# Fitting a nanobody to a mycobacterial HEPN domain protein

How can one binding loop satisfy a surface that mixes acids, bases and hydrocarbon? This site on a HEPN domain-containing protein from Mycobacteriaceae sets an aspartate-rich loop beside helices bearing arginine, small polar groups and nonpolar patches. Any charge that a binder strips of water needs a partner in return.

Target sequence: MPQAWKPGRETIADLIERRHLERISGDAANGTYLGREATQRLSGARAALEADPAGAFALAYDALRQAVTALLVQQGLRPRSEGGHIAIVEAVQAQFGDAFGPLNSMRRVRNQLEYPRNPSDLDIDRSDAQAAIDTAQRLIEAAERLMPELGMWRPD

Starting nanobody (VHH): QVQLQESGGGLVQAGGSLRLSCAASGRVFSIQGGGWYRQAPGKEREFVATINQGGRTNYADSVKGRFTISRDNAKNTVYLQMNSLKPEDTAVYYCAADLYLELLRARSEETFEYWGQGTQVTVSS

In silico complex, binder last:
């Protein structure tokens, strides 16, 4: 039986208290669905790569975010809609350290693609998008390997 | 955890040259993206140049052809060679770095997580 993941307990507790994460149980506390969605989303990123490198980058980010969200949901931790992307980054960094560090870097770039301040903020080429896809693939596989080790989160 | 320190700024006459250095220390094994930004008095910080670990570069139109960004991976150091300096180049120059993401052609300062304290470059006419 997998045990509660101990690293980052204080940070996770704070995120729950600040209502950025919520505790869930039962059938909802199953991250495998999000893991499958992440794989599908990454396939979408590959398909978009030639025609829309910026879109492919955004899809690669979304795939990785879904995979790390699966790690939280497996523990009964669900991000709330308010500030959810940053809460995911904070939670994952607290629990897993730098293992998923590219997530926040990719989030910052994705924000530029969604809310550009000038035309150059949209200048993602094929090689940039390919690098993001490769990174997302590697980390999704790492998340898959970690998933069986995760039990329901506990405050103590 | 990561600290960036700029050096090499100073006073130079128009047409002259300066070389800025940005040394990374602390928990740093490899900088995936490095950049230089500048801020003149009363203005917003603006993009100057970026370089990734593989040496791909990107420049602001205003400095292209005059400035060259480079790096020394063994020293975790990024450089900015500034030639043909103009009074309009007068600014505080900031080094920026990110540990996880390859250099992208996006020019937003939000790309970089770590920033130096800045070094003054003053170009007199």

All structures and outcomes here are computed predictions, untested by experiment. Numbering runs sequentially along each chain and follows no antibody scheme. Every swap is in the binder, in its CDR3 loop unless noted, and each variant is compared with the working design, the best so far.

## 1. Y100->T and R105->K

Problem. Y100 hydrogen-bonds to target D98 and rests on G101 and P102, while R105 forms salt bridges with target D123 and D125. Is the variant with Y100->T and R105->K predicted to bind more tightly than the start?

Solution. No, less tightly. It cannot be placed on the target with confidence. Losing either the ring or arginine's broad charged group could be responsible.

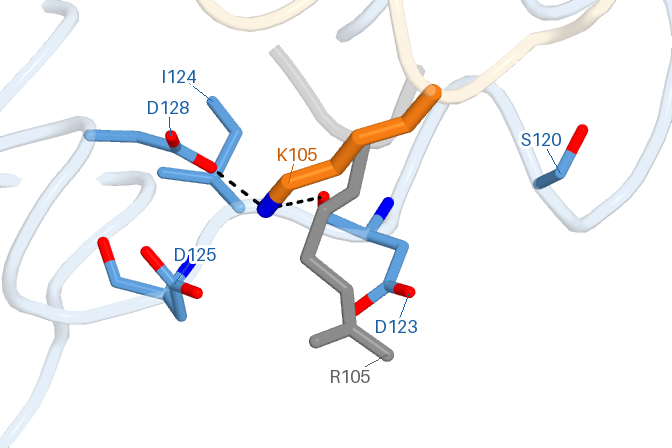
R105->K near target D123, D125 and D128, with the old side chain gray, the new one orange and target residues blue. Dashes in these pictures mark polar contacts in a single prediction; the discussion ignores those that don't recur across predictions.

## 2. Y100->L and R105->P

Problem. Y100 again lies on target G101 and P102, and R105 also hydrogen-bonds through its backbone to target D128. Should Y100->L with R105->P be considered a downgrade?

Solution. Yes, a predicted downgrade, with no reliable bound structure. Proline lacks both the charge and a backbone NH, and leucine has no hydroxyl, but their effects cannot be separated.

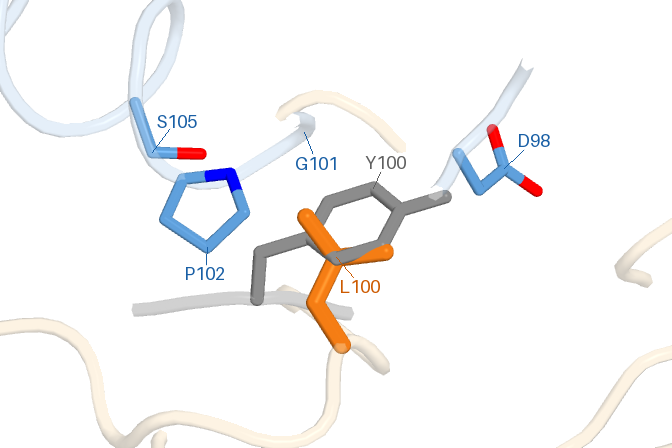
Y100->L beside target D98, G101, P102 and S105.

## 3. E102->A and T111->I

Problem. E102 has no lasting target contact, and the backbone of T111 hydrogen-bonds to target R108. What do E102->A and T111->I do to affinity?

Solution. They raise predicted affinity, and both are carried forward. I111 packs against target V109 and Q112, A102 grazes target D128, and binder R107 pairs backbones with target D121. Added nonpolar packing may help, as may removing an acid near an acidic surface.

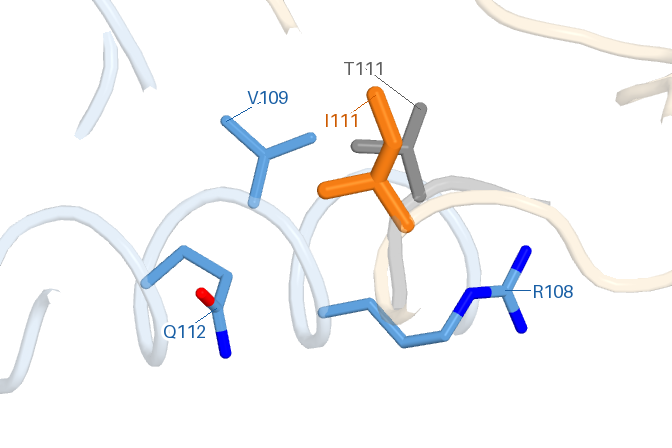
T111->I beside target R108, V109 and Q112.

## 4. G33->L

Problem. G33, in CDR1, makes no consistent contact with the target. Describe the predicted binding consequence of G33->L.

Solution. Improvement, and a large one, so L33 joins the working design. Leucine makes no consistent contact either, and binder R56 loses a salt bridge with target D125. The contacts do not explain the gain; perhaps leucine steadies the nanobody's own loops.

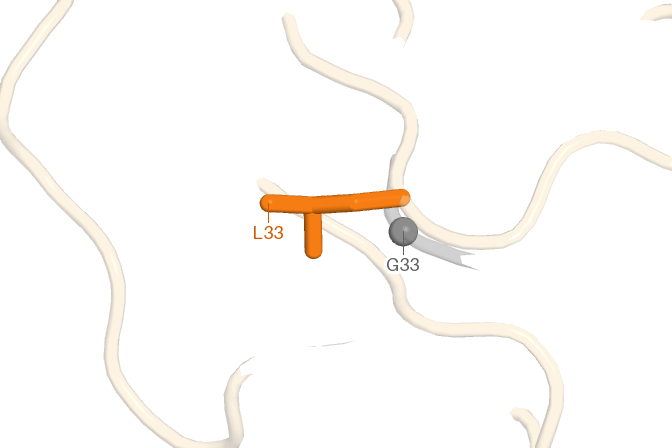
G33->L, with no target residue near enough to draw.

## 5. D98->T and R105->S

Problem. Binder D98 hydrogen-bonds to target S105 and pairs with target R108, while binder R105 pairs with target D123. Is D98->T with R105->S a gain or a loss for binding?

Solution. A large predicted loss. T98 only brushes target S105, and the new serine only brushes target D123, D125 and D128. Removing salt bridges on both sides of the site probably outweighs new contacts elsewhere, such as binder F29 against target D98.

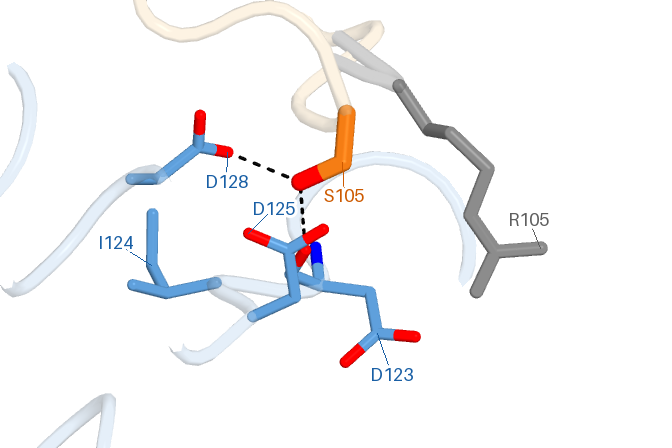
R105->S near target D123, I124, D125 and D128.

## 6. I111->W

Problem. I111 rests on target V109, and its backbone hydrogen-bonds to target R108. Is the I111->W variant expected to bind more tightly than the working design?

Solution. No, less tightly. Tryptophan keeps those contacts and adds target Q112 and I124, but binder L103 leaves I124 and binder R107 loses its backbone bond with target D121. The bulky ring seems to gain contact at its neighbours' expense.

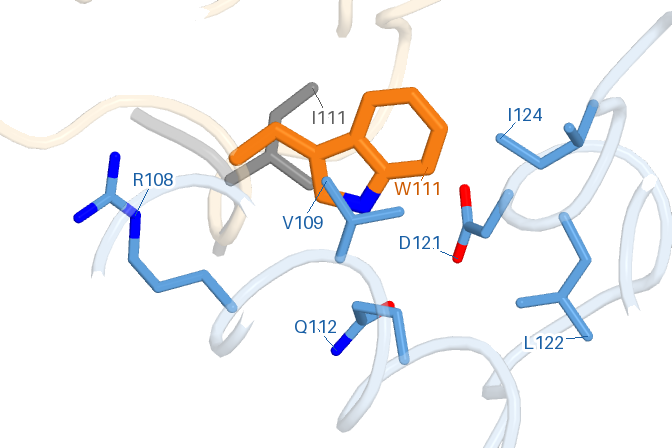
I111->W among target R108, V109, Q112 and I124.

## 7. D98->V

Problem. Binder D98 has a hydrogen bond to target S105 and a salt bridge with target R108. Should D98->V alone count as a downgrade?

Solution. Yes, a computed downgrade. Valine can form neither bond and merely skims target S105, which suggests that this spot prefers a hydrogen-bonding carboxylate. The steeper fall in variant 5 hints that R105->S added harm there, although threonine and valine are not equivalent.

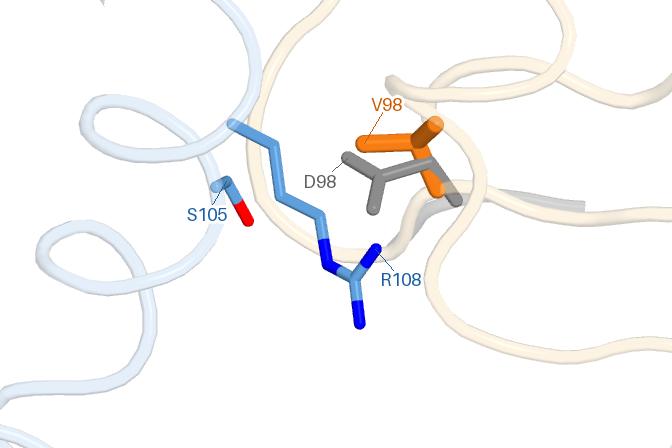
D98->V beside target S105 and R108.

## 8. F112->D

Problem. F112 makes only glancing contact with target R108. What does F112->D do to affinity?

Solution. It sharply lowers predicted affinity, and no dependable binding arrangement emerges. So faint a contact cannot explain this. The ring may support the loop's shape by packing within the nanobody, which a small charged group would do poorly.

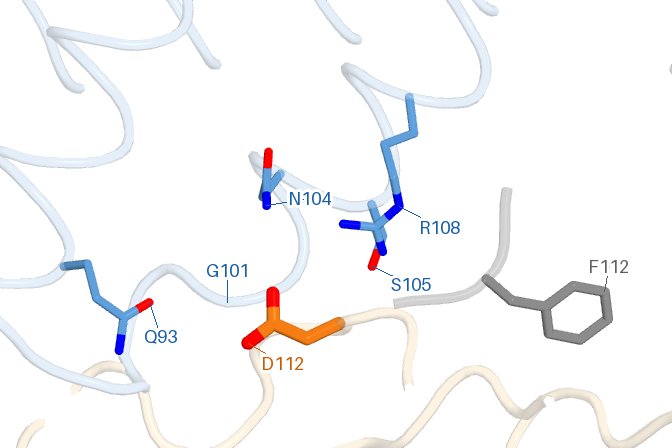
F112->D, laid onto the earlier design's pose, near target N104, S105 and R108.

## 9. E110->N and E113->D

Problem. E110 lies against target Q112 and forms a salt bridge with target R117; E113 forms one with target R108. What is the predicted consequence of E110->N with E113->D?

Solution. Decline, and a steep one, leaving the binder's placement uncertain. Both side chains shorten and one loses its charge, so they may no longer engage the target's arginines. Neither swap can be blamed alone.

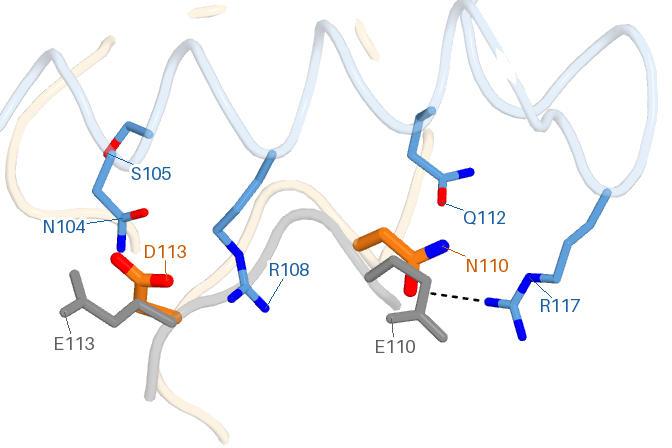
E110->N and E113->D near target R108, Q112 and R117.

## 10. L104->R

Problem. In the working design, L104 has no stable contact with the target. Is L104->R a gain or a loss for binding?

Solution. A large predicted gain, and the swap is kept. R104 forms a salt bridge with target D125, lies against target D128 and hydrogen-bonds to it through the backbone. Binder R105 gains a backbone pairing with target D123, though binder D98 loses its salt bridge and L103 leaves target V109 and I124. A polar residue probably suits this acidic patch better than leucine, letting the backbone settle against it.

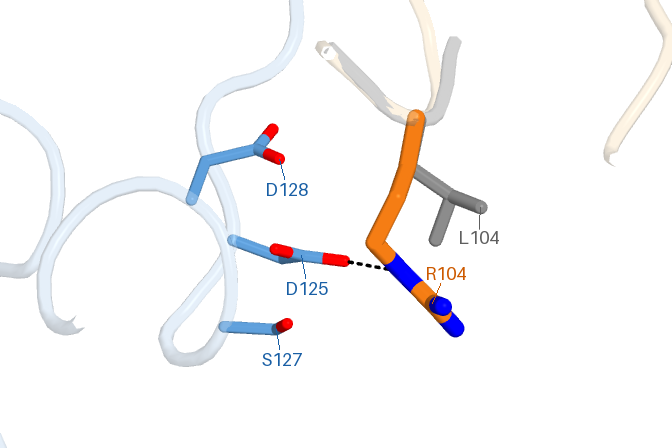
L104->R beside target D125, S127 and D128.

## 11. R27->Y and R107->Y

Problem. R27, in CDR1, grazes target D98, while R107 rests on target D121 and pairs backbones with it. Are R27->Y and R107->Y together predicted to tighten binding?

Solution. No, they are predicted to loosen it. Y107 preserves the contacts with D121, and Y27 finds no steady partner. So little change hardly explains the result, though losing positive charge near target aspartates may matter.

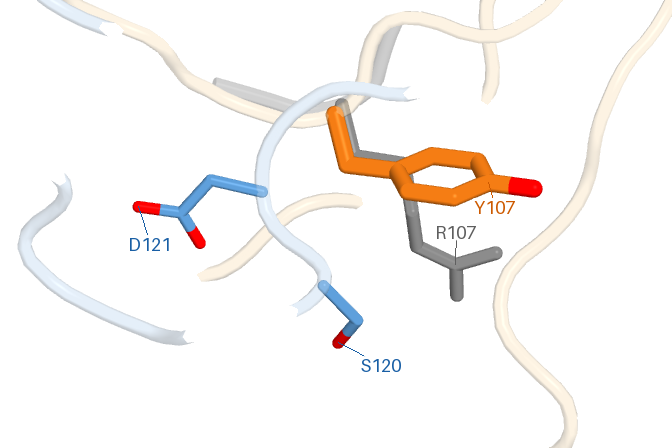
R107->Y beside target S120 and D121.

## 12. A102->L and L103->N

Problem. A102 lightly touches target D128, and L103 packs against it. Is A102->L with L103->N a downgrade from the working design?

Solution. Yes, a severe predicted downgrade. L102 reaches target A131, N103 makes only faint contacts, and binder R105 and R107 lose their backbone pairing with target D123 and D121. Extra bulk at 102, lost hydrocarbon at 103, or both may shift the loop.

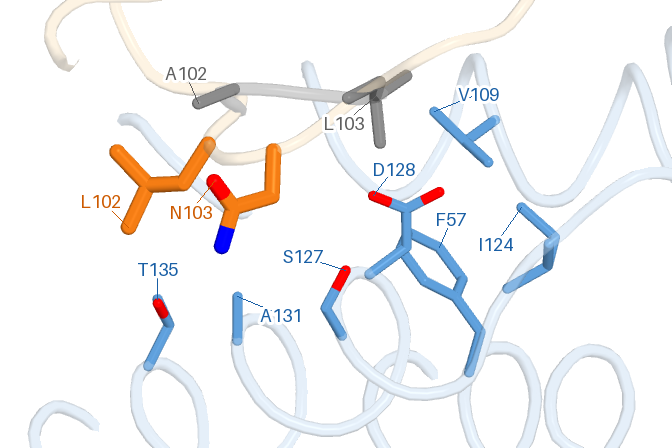
A102->L and L103->N near target S127, D128 and A131.

## 13. R104->S

Problem. R104 has a salt bridge with target D125, plus packing and a backbone hydrogen bond to target D128. What does R104->S do to affinity?

Solution. It leaves predicted affinity about unchanged, and R104 stays. Serine keeps the backbone bond and adds a side-chain hydrogen bond to D128. The salt bridge therefore looks replaceable, and the gain in variant 10 more likely reflects polarity and hydrogen bonding.

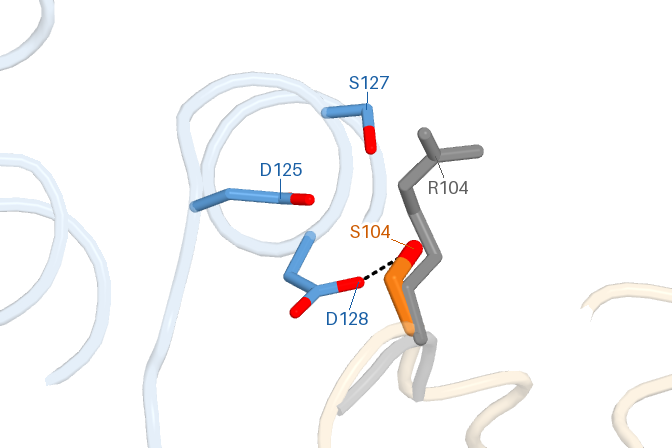
R104->S beside target D125, S127 and D128.

## 14. L101->Q and S108->K

Problem. L101 sits on target S105 and M106. Binder S108 hydrogen-bonds to target Q112 and pairs backbones with target D121. Give the predicted consequence of L101->Q with S108->K.

Solution. Decline. K108 retains serine's contacts, Q101 trades target M106 for F57, and binder R104 stops packing against target D128. A polar amide in a partly nonpolar spot is a plausible cost, but the lysine may also contribute.

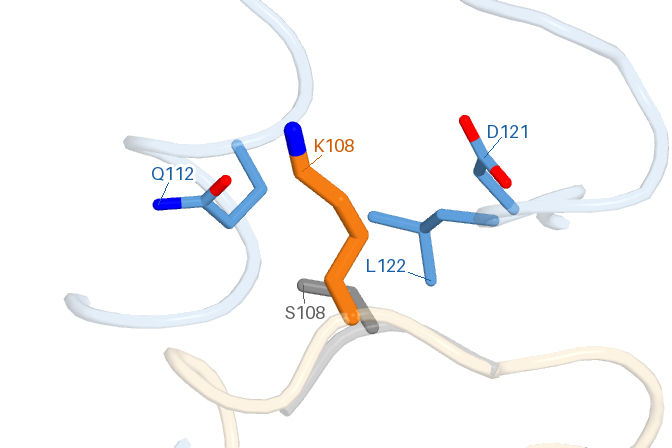
S108->K near target Q112, D121 and L122.

## 15. Y100->R

Problem. Y100 lies across target G101, P102 and S105. Would you call Y100->R a gain or a loss for binding?

Solution. A loss, by prediction. Arginine touches the same residues and even adds a salt bridge with target D98, so the contacts offer no clear reason. A flat ring may cover this stretch of helix better than a flexible chain that is costly to dehydrate.

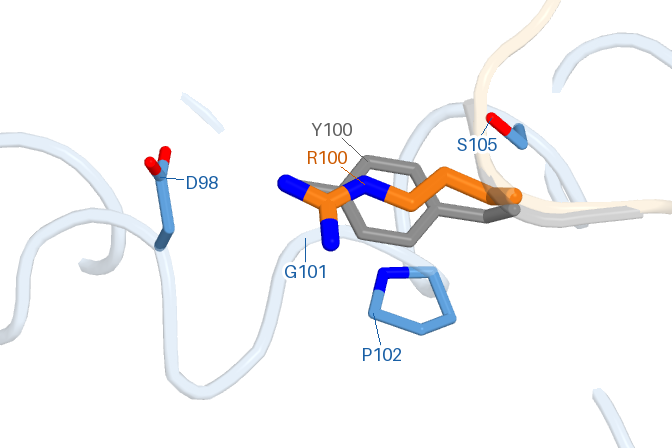
Y100->R beside target D98, G101, P102 and S105.

## 16. L103->K and R105->Y

Problem. L103 leans on target D128. R105 pairs backbones with target D123 and forms salt bridges with D123 and D125. Is the variant with L103->K and R105->Y expected to bind more tightly?

Solution. No, far less tightly. K103 moves against target V109 and Y105 hydrogen-bonds to target D123, but the backbone pairing at binder 105 and 107 disappears. Binder R104 picks up a salt bridge with D123, apparently too little to offset the disturbed grip on the acidic loop. Either swap could be responsible.

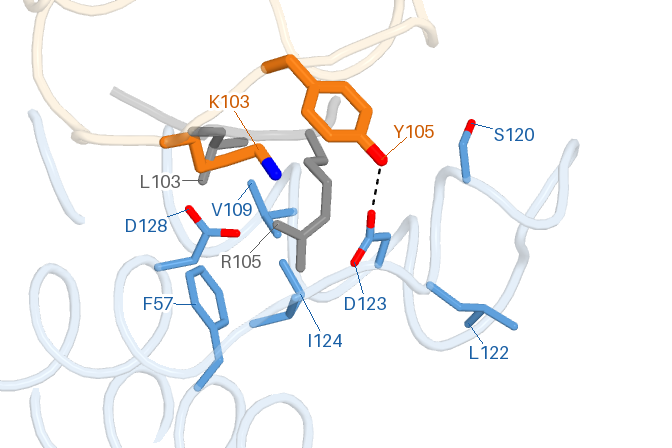
L103->K and R105->Y among target V109, D123, I124 and D128.

## 17. E113->Q

Problem. E113 now only skims target N104 and R108. Should E113->Q be considered a downgrade?

Solution. No, the prediction is essentially a lateral move, and E113 stays. Glutamine makes the same light contacts, so the charge appears unnecessary in this working design.

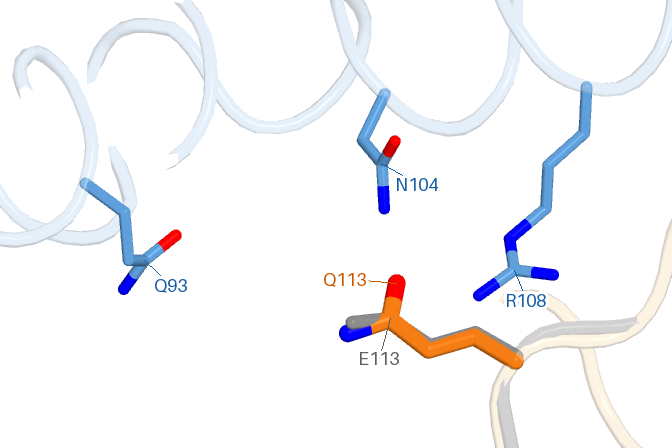
E113->Q near target Q93, N104 and R108.

## 18. I111->V and F112->Y

Problem. I111 packs against target V109, and F112 brushes target R108. What do I111->V and F112->Y do to affinity?

Solution. They leave computed affinity about the same, and neither is adopted. Both contacts persist, and V111 adds a backbone hydrogen bond to target R108. Keeping a branched nonpolar residue beside an aromatic one seems sufficient.

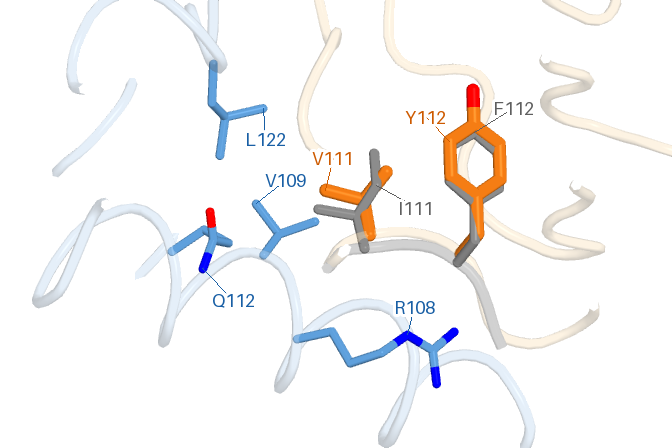
I111->V and F112->Y near target R108, V109 and Q112.

## What this target wants

The best design carries G33->L, E102->A, L104->R and T111->I. It is predicted to bind far better than the start, with a confidently modelled interface.

Final sequence: QVQLQESGGGLVQAGGSLRLSCAASGRVFSIQLGGWYRQAPGKEREFVATINQGGRTNYADSVKGRFTISRDNAKNTVYLQMNSLKPEDTAVYYCAADLYLALRRARSEEIFEYWGQGTQVTVSS

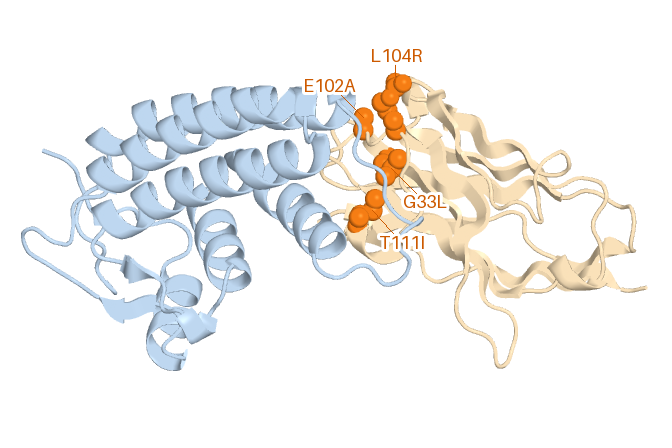
The final complex, with the target pale blue, the binder pale orange and side chains that differ from the start as orange spheres.

The predictions favor a CDR3 whose backbone, at 105, 107 and 108, pairs with the target's acidic loop at D123 and D121. Arginine suits binder 105, while either arginine or serine at 104 engages target D128. Along the helix, they favor binder Y100 over target G101 and P102, L101 against target M106, aspartate at 98 facing target S105, E110 against target Q112, and isoleucine or valine at 111 on target V109.

They also favor binder L33 and an aromatic ring at 112 despite little or no target contact, along with a small residue at 102 beside L103. They disfavor tryptophan at 111, aspartate at 112, valine at 98, arginine at 100, and shortening 110 and 113 together. Extra packing or a new salt bridge is no assurance of better predicted binding, especially when it costs the backbone pairing.